A nanobody against an ArsR-family transcriptional regulator from Actinomadura, followed one variant at a time

The target is a DNA-binding transcriptional regulator of the ArsR family from Actinomadura, and the binder is a nanobody of 116 residues. Both chains are numbered sequentially from their first residue.

Target sequence: MPDQATSSSLPEPELRCGAVVEPPSEKLREFLRGLASEQRQQMLELFAGGVELTVGTVAERLGVGQSNASQQLAVLRRGGLLTSRKDGKQVRYRVDTRSVERSLTELQAYLRTCCPPQDDNAADA

Starting nanobody sequence: EVQLVESGGGLVQAGGSLGLSCSASGLTVRSSVMGWYRQAPGKQREFVARILRSGITDYADTVKGRFTISRDNAKNTVYLQMNSLKPEDTAVYYCSSDSLLGKSYWGQGTLVTVSS

This is the structural model for those sequences.
Amino acid sequence: MPDQATSSSLPEPELRCGAVVEPPSEKLREFLRGLASEQRQQMLELFAGGVELTVGTVAERLGVGQSNASQQLAVLRRGGLLTSRKDGKQVRYRVDTRSVERSLTELQAYLRTCCPPQDDNAADA
Amino acid sequence: EVQLVESGGGLVQAGGSLGLSCSASGLTVRSSVMGWYRQAPGKQREFVARILRSGITDYADTVKGRFTISRDNAKNTVYLQMNSLKPEDTAVYYCSSDSLLGKSYWGQGTLVTVSS
């Protein structure tokens, strides 16, 4: 049965099989927003290997302004991809492994509810 | 199995140059974040250089302008060209494959000794 999926720009509350699909949590939405930018994806790669970096180091290595780097790092922190700690007058960022794992678990659960993988999924869910 | 094998270490005079190689198997260098770290006796391992999947390179402040990381995707090999060497660069150098969430893979290391 063709679903009337109209997710081009805004959510269309078109239900399928009579089920109400729960929207992603605010935490999950912020996680996805954090990942959705090429610049932030490149920025995340700087943290591979468990390194801690300051805003200034990130800005220098990506060739961007410090204000831009600070804004992008804040988006990644709000999304739970990075965490930070104060080190004197500087803030140091690193990957927040546990938060990322929780968001991946929630994303999987959301997708299994919204787009179940089997033909005999419950239509009343 | 992932294997990273470093070569090219040795004894070199201060001010000299030395090139290290890291041959990889069990992973594809082109699609990996590859790096070099070093550890002097009695000290913690420290970051030296890395090359991102995009080709963007990243260096520790202590080696900028002197060291260059590169890769040869056809040979599945990562290089570290070290110029203007100082005694402080004396260390065992390790090749790595780093990830955001998984474990890093490490080579056995190659010793670089810089004499004054």

The structures here are models, and every statement about stronger or weaker binding comes from calculation on them, not from experiment.

The site on the target combines a helical stretch (Q42, L44, E45, L46, F47), the loop after it (A48, G49, V51), a second helical patch (E60, R61, L62), V95 on a strand, and a further helix (T97, V100, E101, L104). It is a greasy surface with charged residues around it. In the starting nanobody, CDR3 supplies L100, which sits against L44, F47 and A48, and L101, which sits against T97 and V100. S99 pairs backbone to backbone with G49. From CDR2, the R50 side chain hydrogen-bonds to the backbone of L46 and A48, R53 forms a salt bridge with E45, and D58 forms one with R61. Each variant below is compared with the reference, the best design so far, and its mutations are kept only if it is predicted to beat that reference.

The first variant, L100I+L101I, is predicted to bind more strongly than the starting design and becomes the reference. Residue 100 keeps its contact with L44 but exchanges F47 and A48 for E45 and V95, while residue 101 stays on T97 and V100. Isoleucine is as greasy as leucine but branches closer to the backbone, so a better fit of shape is a plausible reason. The two mutations are not separated, and R50 now lies uncomfortably near R61, another positive charge.

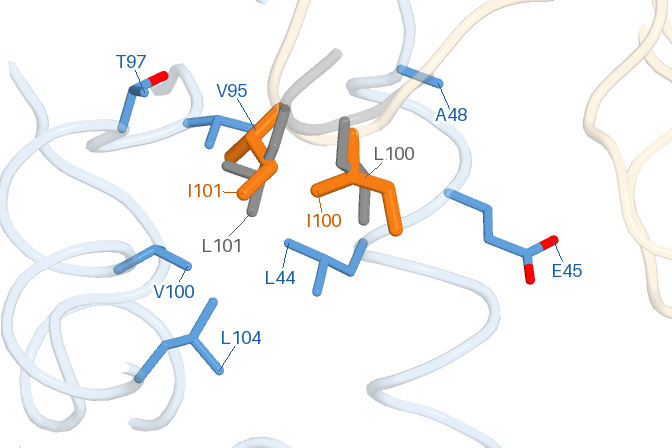
Close-up of L100I and L101I with target residues L44, E45, A48, V95, T97, V100 and L104; the old side chains are gray, the new ones orange and the target's residues blue. Here and below, any dashes link polar atoms that lie close in one sampled model; the text goes by what most predictions agree on, which may be fewer bonds.

Next comes L52N+I100L, and its predicted effect is negative, so the reference stands. In CDR2, N52 still touches E45 and adds a hydrogen bond to it, but R53 loses its own backbone hydrogen bond to the same residue. In CDR3, L100 keeps L44, gives up E45 and V95, and returns to A48. Asparagine replaces a greasy side chain with a polar one, which may cost more than the new hydrogen bond returns, though the change at 100 could equally be responsible.

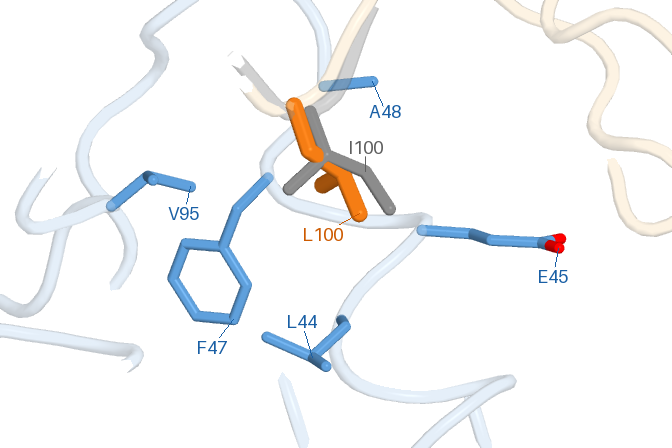
Close-up of I100L with target residues L44, E45, F47, A48 and V95.

R53S, a single mutation in CDR2, is predicted to be advantageous and is carried forward. The arginine's salt bridge with E45 disappears. The backbone hydrogen bond from residue 53 to E45 remains, and the serine adds a hydrogen bond of its own to that glutamate. R50 also moves out of the neighborhood of R61. A short polar side chain seems able to satisfy E45 without the cost of pinning down a long, charged one.

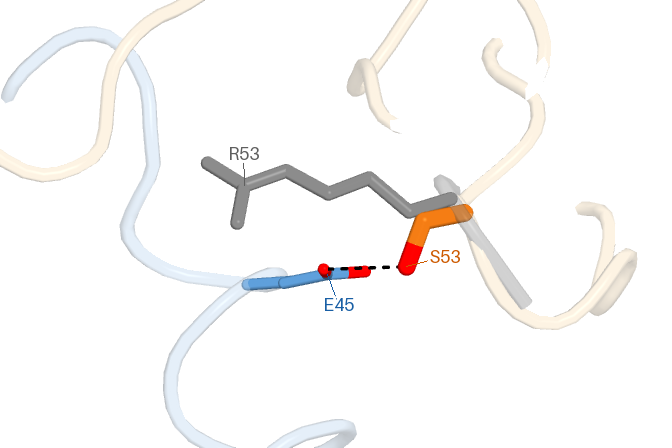
Close-up of R53S with target residue E45.

With S53 in place, D58V is tried at the far end of CDR2. Predicted binding is stronger again, and valine joins the reference. D58 pairs its negative charge with R61; V58 loses that salt bridge but still rests against the arginine. The likely inference is that an uncharged, greasy contact suits this spot better than a charge pair, whose gain is partly spent in stripping water from both partners.

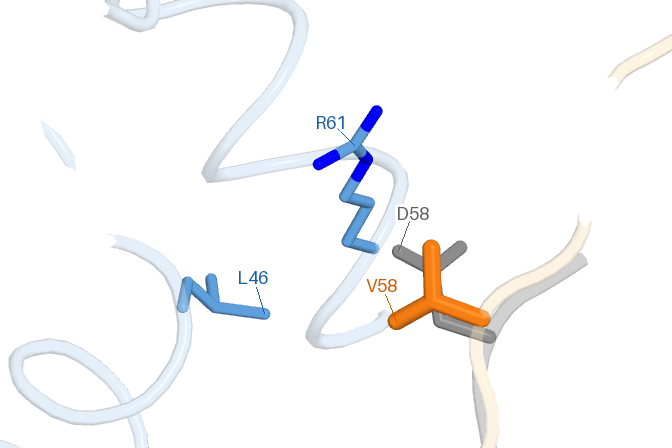
Close-up of D58V with target residues L46 and R61.

V58D+S104L restores the aspartate and also changes the end of CDR3. The pair is predicted to be badly damaging and is dropped. D58 recovers its salt bridge with R61, while L104 has no lasting contact with the target, where S104 had only a marginal one with G49. K64 loses its salt bridge with E60. V58D alone would recreate the previous reference, already predicted to be weaker, so part of the fall is expected; how much the exposed, greasy L104 adds is unknown.

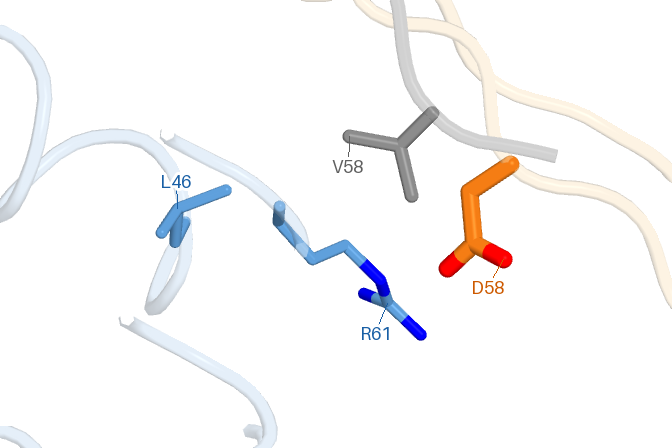
Close-up of V58D with target residues L46 and R61.

In CDR3, S99G+I101Y pairs a smaller residue with a larger one. It is predicted to be harmful, and the reference is unchanged. G99 preserves the backbone pairing with G49. Y101 holds T97 and V100, reaches E101 and L104 as well, and hydrogen-bonds to E101, yet I100 loses V95. The added contacts do not explain the result; one possibility is that glycine leaves the loop too flexible, but the two mutations are not told apart.

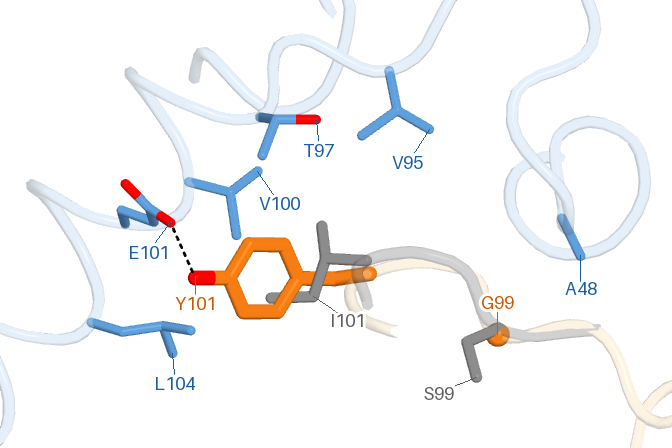
Close-up of S99G and I101Y with target residues A48, V95, T97, V100, E101 and L104.

V33R+I100M joins a CDR1 mutation to one in CDR3, and predicted binding is far weaker, so neither is kept. R33 stays against E45 and A48 and gains a salt bridge with E45. M100 keeps L44 and E45 but swaps V95 for A48. A long, charged arginine may be costly to bury among greasy neighbors, and methionine is floppier than isoleucine; either could contribute.

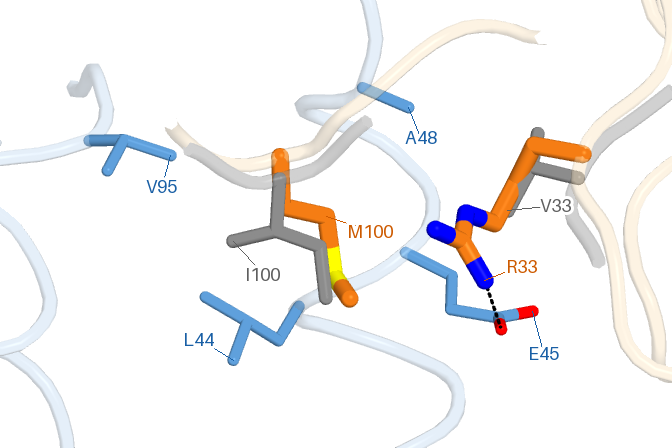
Close-up of V33R and I100M with target residues L44, E45, A48 and V95.

S99M is tested alone and is predicted to be harmless, no better and no worse than the reference, which therefore keeps its serine. The backbone pairing with G49 survives, and the only recorded loss is I100's contact with E45. Since residue 99 works through its backbone, its side chain probably matters little here.

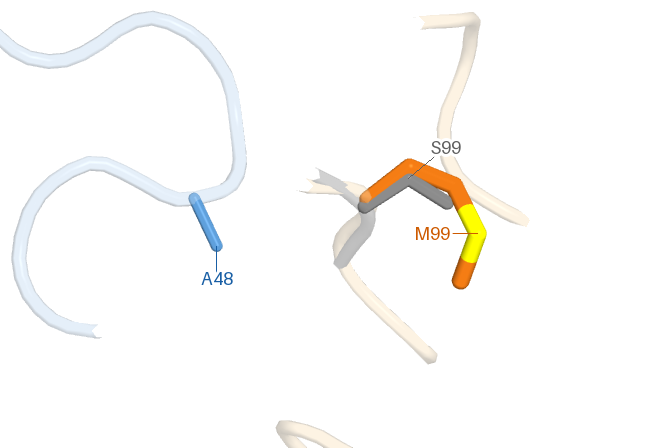
Close-up of S99M with target residue A48.

S53Y+I100V changes CDR2 and CDR3 together. The predicted effect is strongly negative, and the reference stays. Y53 retains its backbone hydrogen bond to E45, but the serine's side-chain hydrogen bond gives way to simple contact. V100 still meets L44 and V95 while losing E45, and V33 also leaves E45. A bulky ring beside a charged glutamate and a smaller side chain at 100 are both plausible causes, and this variant cannot divide the blame.

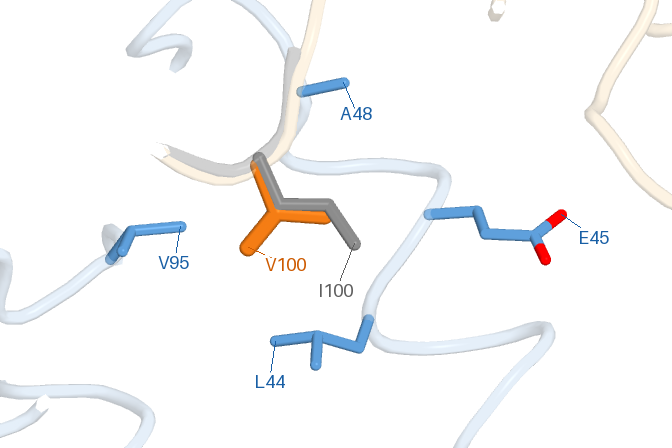
Close-up of S53Y's partner mutation I100V with target residues L44, E45, A48 and V95.

I100F isolates the question of size at position 100, and it is predicted to be damaging. The phenylalanine keeps L44 and V95 and reaches L81, but leaves E45. It is just as greasy as isoleucine, so the flat, bulky ring probably fits this space less well. I100 remains in the reference.

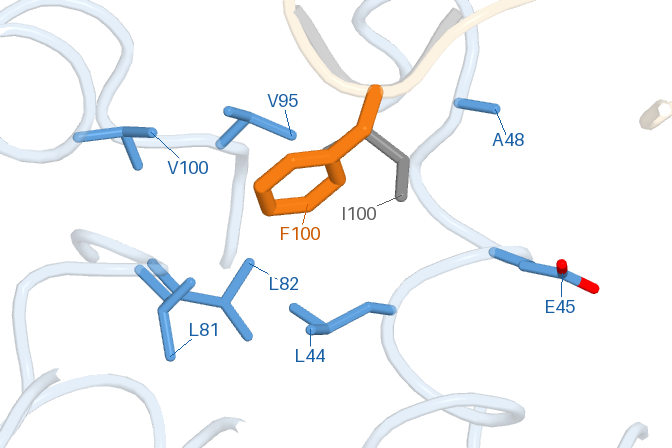
Close-up of I100F with target residues L44, E45, A48, L81, L82, V95 and V100.

S53F+S104N again puts an aromatic ring at position 53, this time with a polar change in CDR3. Predicted binding is much weaker, and both mutations are discarded. F53 keeps the backbone hydrogen bond to E45 but cannot replace the one made by serine's side chain. N104, by contrast, gains contact with G49 and a hydrogen bond to its backbone. The loss of polarity beside E45 is the likelier problem, although the pairing leaves that unproven.

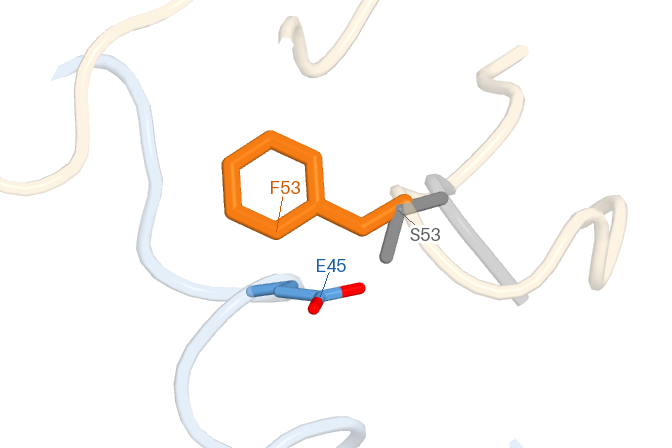
Close-up of S53F with target residue E45.

V58A trims the CDR2 valine to a single methyl group. It is predicted to be harmful, and V58 stays. A58 still touches R61, so the contact is not lost outright; the smaller side chain presumably covers less of the surface.

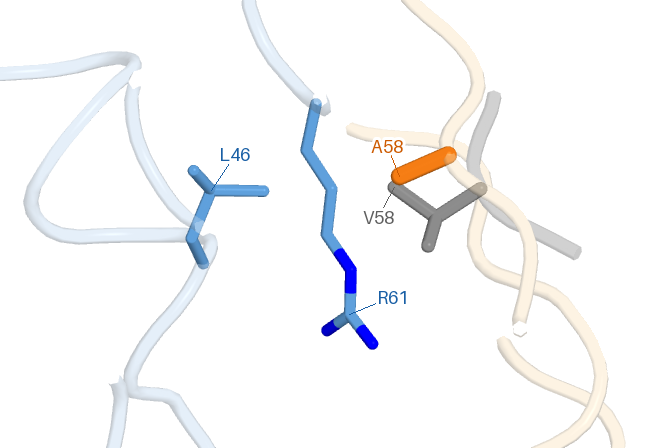
Close-up of V58A with target residues L46 and R61.

D98E+I100F lengthens an acidic side chain in CDR3 and brings back the phenylalanine. The combination is predicted to be severely damaging and goes no further. E98 keeps A48 but loses G49, and F100 now touches only A48. R50 loses its hydrogen bonds to the backbone of L46 and A48 and ends up near the like-charged R61. Phenylalanine alone is already predicted to be harmful; the extra length of glutamate may disturb the loop further.

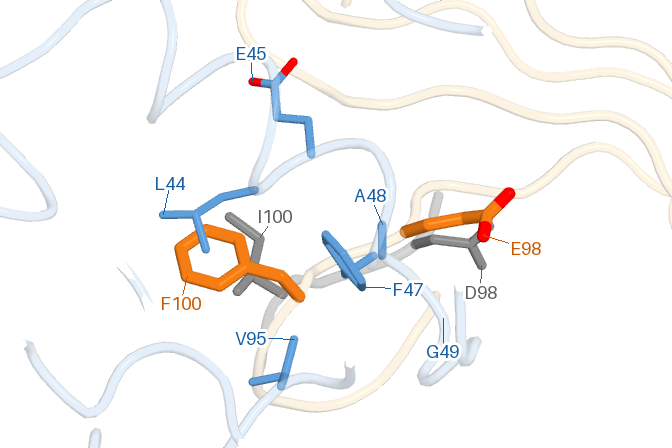
Close-up of D98E and I100F with target residues L44, E45, F47, A48, G49 and V95.

I100P places a rigid ring in the same position, and predicted binding is weaker than the reference. P100 holds L44 and gains A48 but gives up E45 and V95. Elsewhere, R50 loses its hydrogen bond to the backbone of L46, K64 its salt bridge with E60, and I101 its contact with T97. Proline restricts the backbone, which could explain why the disturbance spreads. The isoleucine is retained.

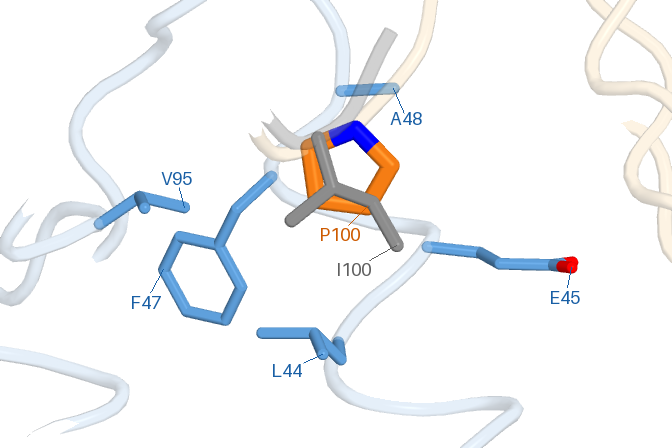
Close-up of I100P with target residues L44, E45, F47, A48 and V95.

V33L+K103P combines a larger greasy residue in CDR1 with a proline in CDR3. It is predicted to be helpful, and both mutations enter the reference. L33 keeps E45 but leaves A48, and residue 103 has no lasting target contact before or after. Around them, R50 gains a hydrogen bond to the backbone of E45, L52 reaches Q42 and F47 of the nanobody meets R61. Against that, S54 loses Q42, K64 loses its salt bridge with E60 and I100 loses E45. Proline may stiffen the loop, but the contacts do not show which mutation matters.

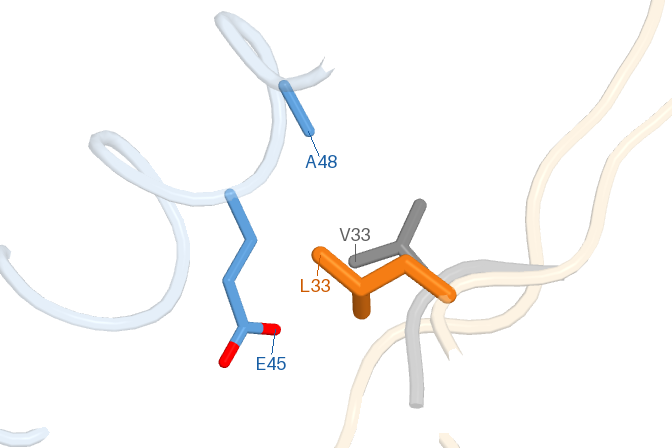
Close-up of V33L with target residues E45 and A48.

I100F is then repeated in this new setting, and its predicted effect is negative here too. F100 keeps L44 but loses V95, leaving it with less than the isoleucine has. The ring again appears too bulky for the space, even with L33 and P103 present, so the reference does not change.

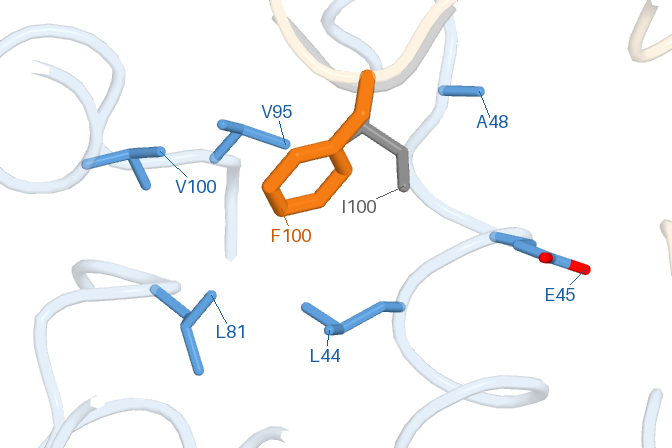
Close-up of I100F with target residues L44, E45, A48, L81, V95 and V100.

The overall best is therefore the V33L+K103P variant, which also carries L100I, L101I, R53S and D58V. It is predicted to bind far more strongly than the starting design, through a confidently modelled interface.

Final nanobody sequence: EVQLVESGGGLVQAGGSLGLSCSASGLTVRSSLMGWYRQAPGKQREFVARILSSGITVYADTVKGRFTISRDNAKNTVYLQMNSLKPEDTAVYYCSSDSIIGPSYWGQGTLVTVSS

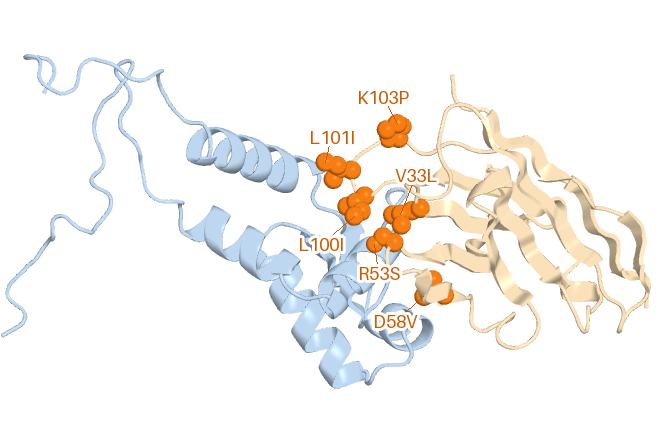
The whole final complex, with the target in pale blue, the binder in pale orange and the side chains that differ from the start as orange spheres.

What this target wants, as far as the predictions go, begins with a compact, greasy CDR3 tip. They favor isoleucine at 100, against L44 and V95: phenylalanine and proline are each predicted to be worse on their own, while leucine, methionine and valine appear only in weaker pairs. Isoleucine at 101 suits T97 and V100, though it was never tested separately. Residue 99 mainly needs to keep its backbone pairing with G49, and D98 is best left alone, with the doubt that glutamate was tried only alongside phenylalanine.

In CDR2, the predictions favor a small polar serine at 53 facing E45, and valine at 58 against L46 and R61, where both aspartate and alanine do less well. R50 deserves protection, since its side chain holds the backbone of E45, L46 and A48. Leucine is favored at 33, with credit shared with P103. What to avoid is adding charge simply to pair with E45 or R61: removing such salt bridges at 53 and 58 is predicted to help, and adding one at 33 comes within a much weaker pair. New contacts alone are no guarantee of a better design.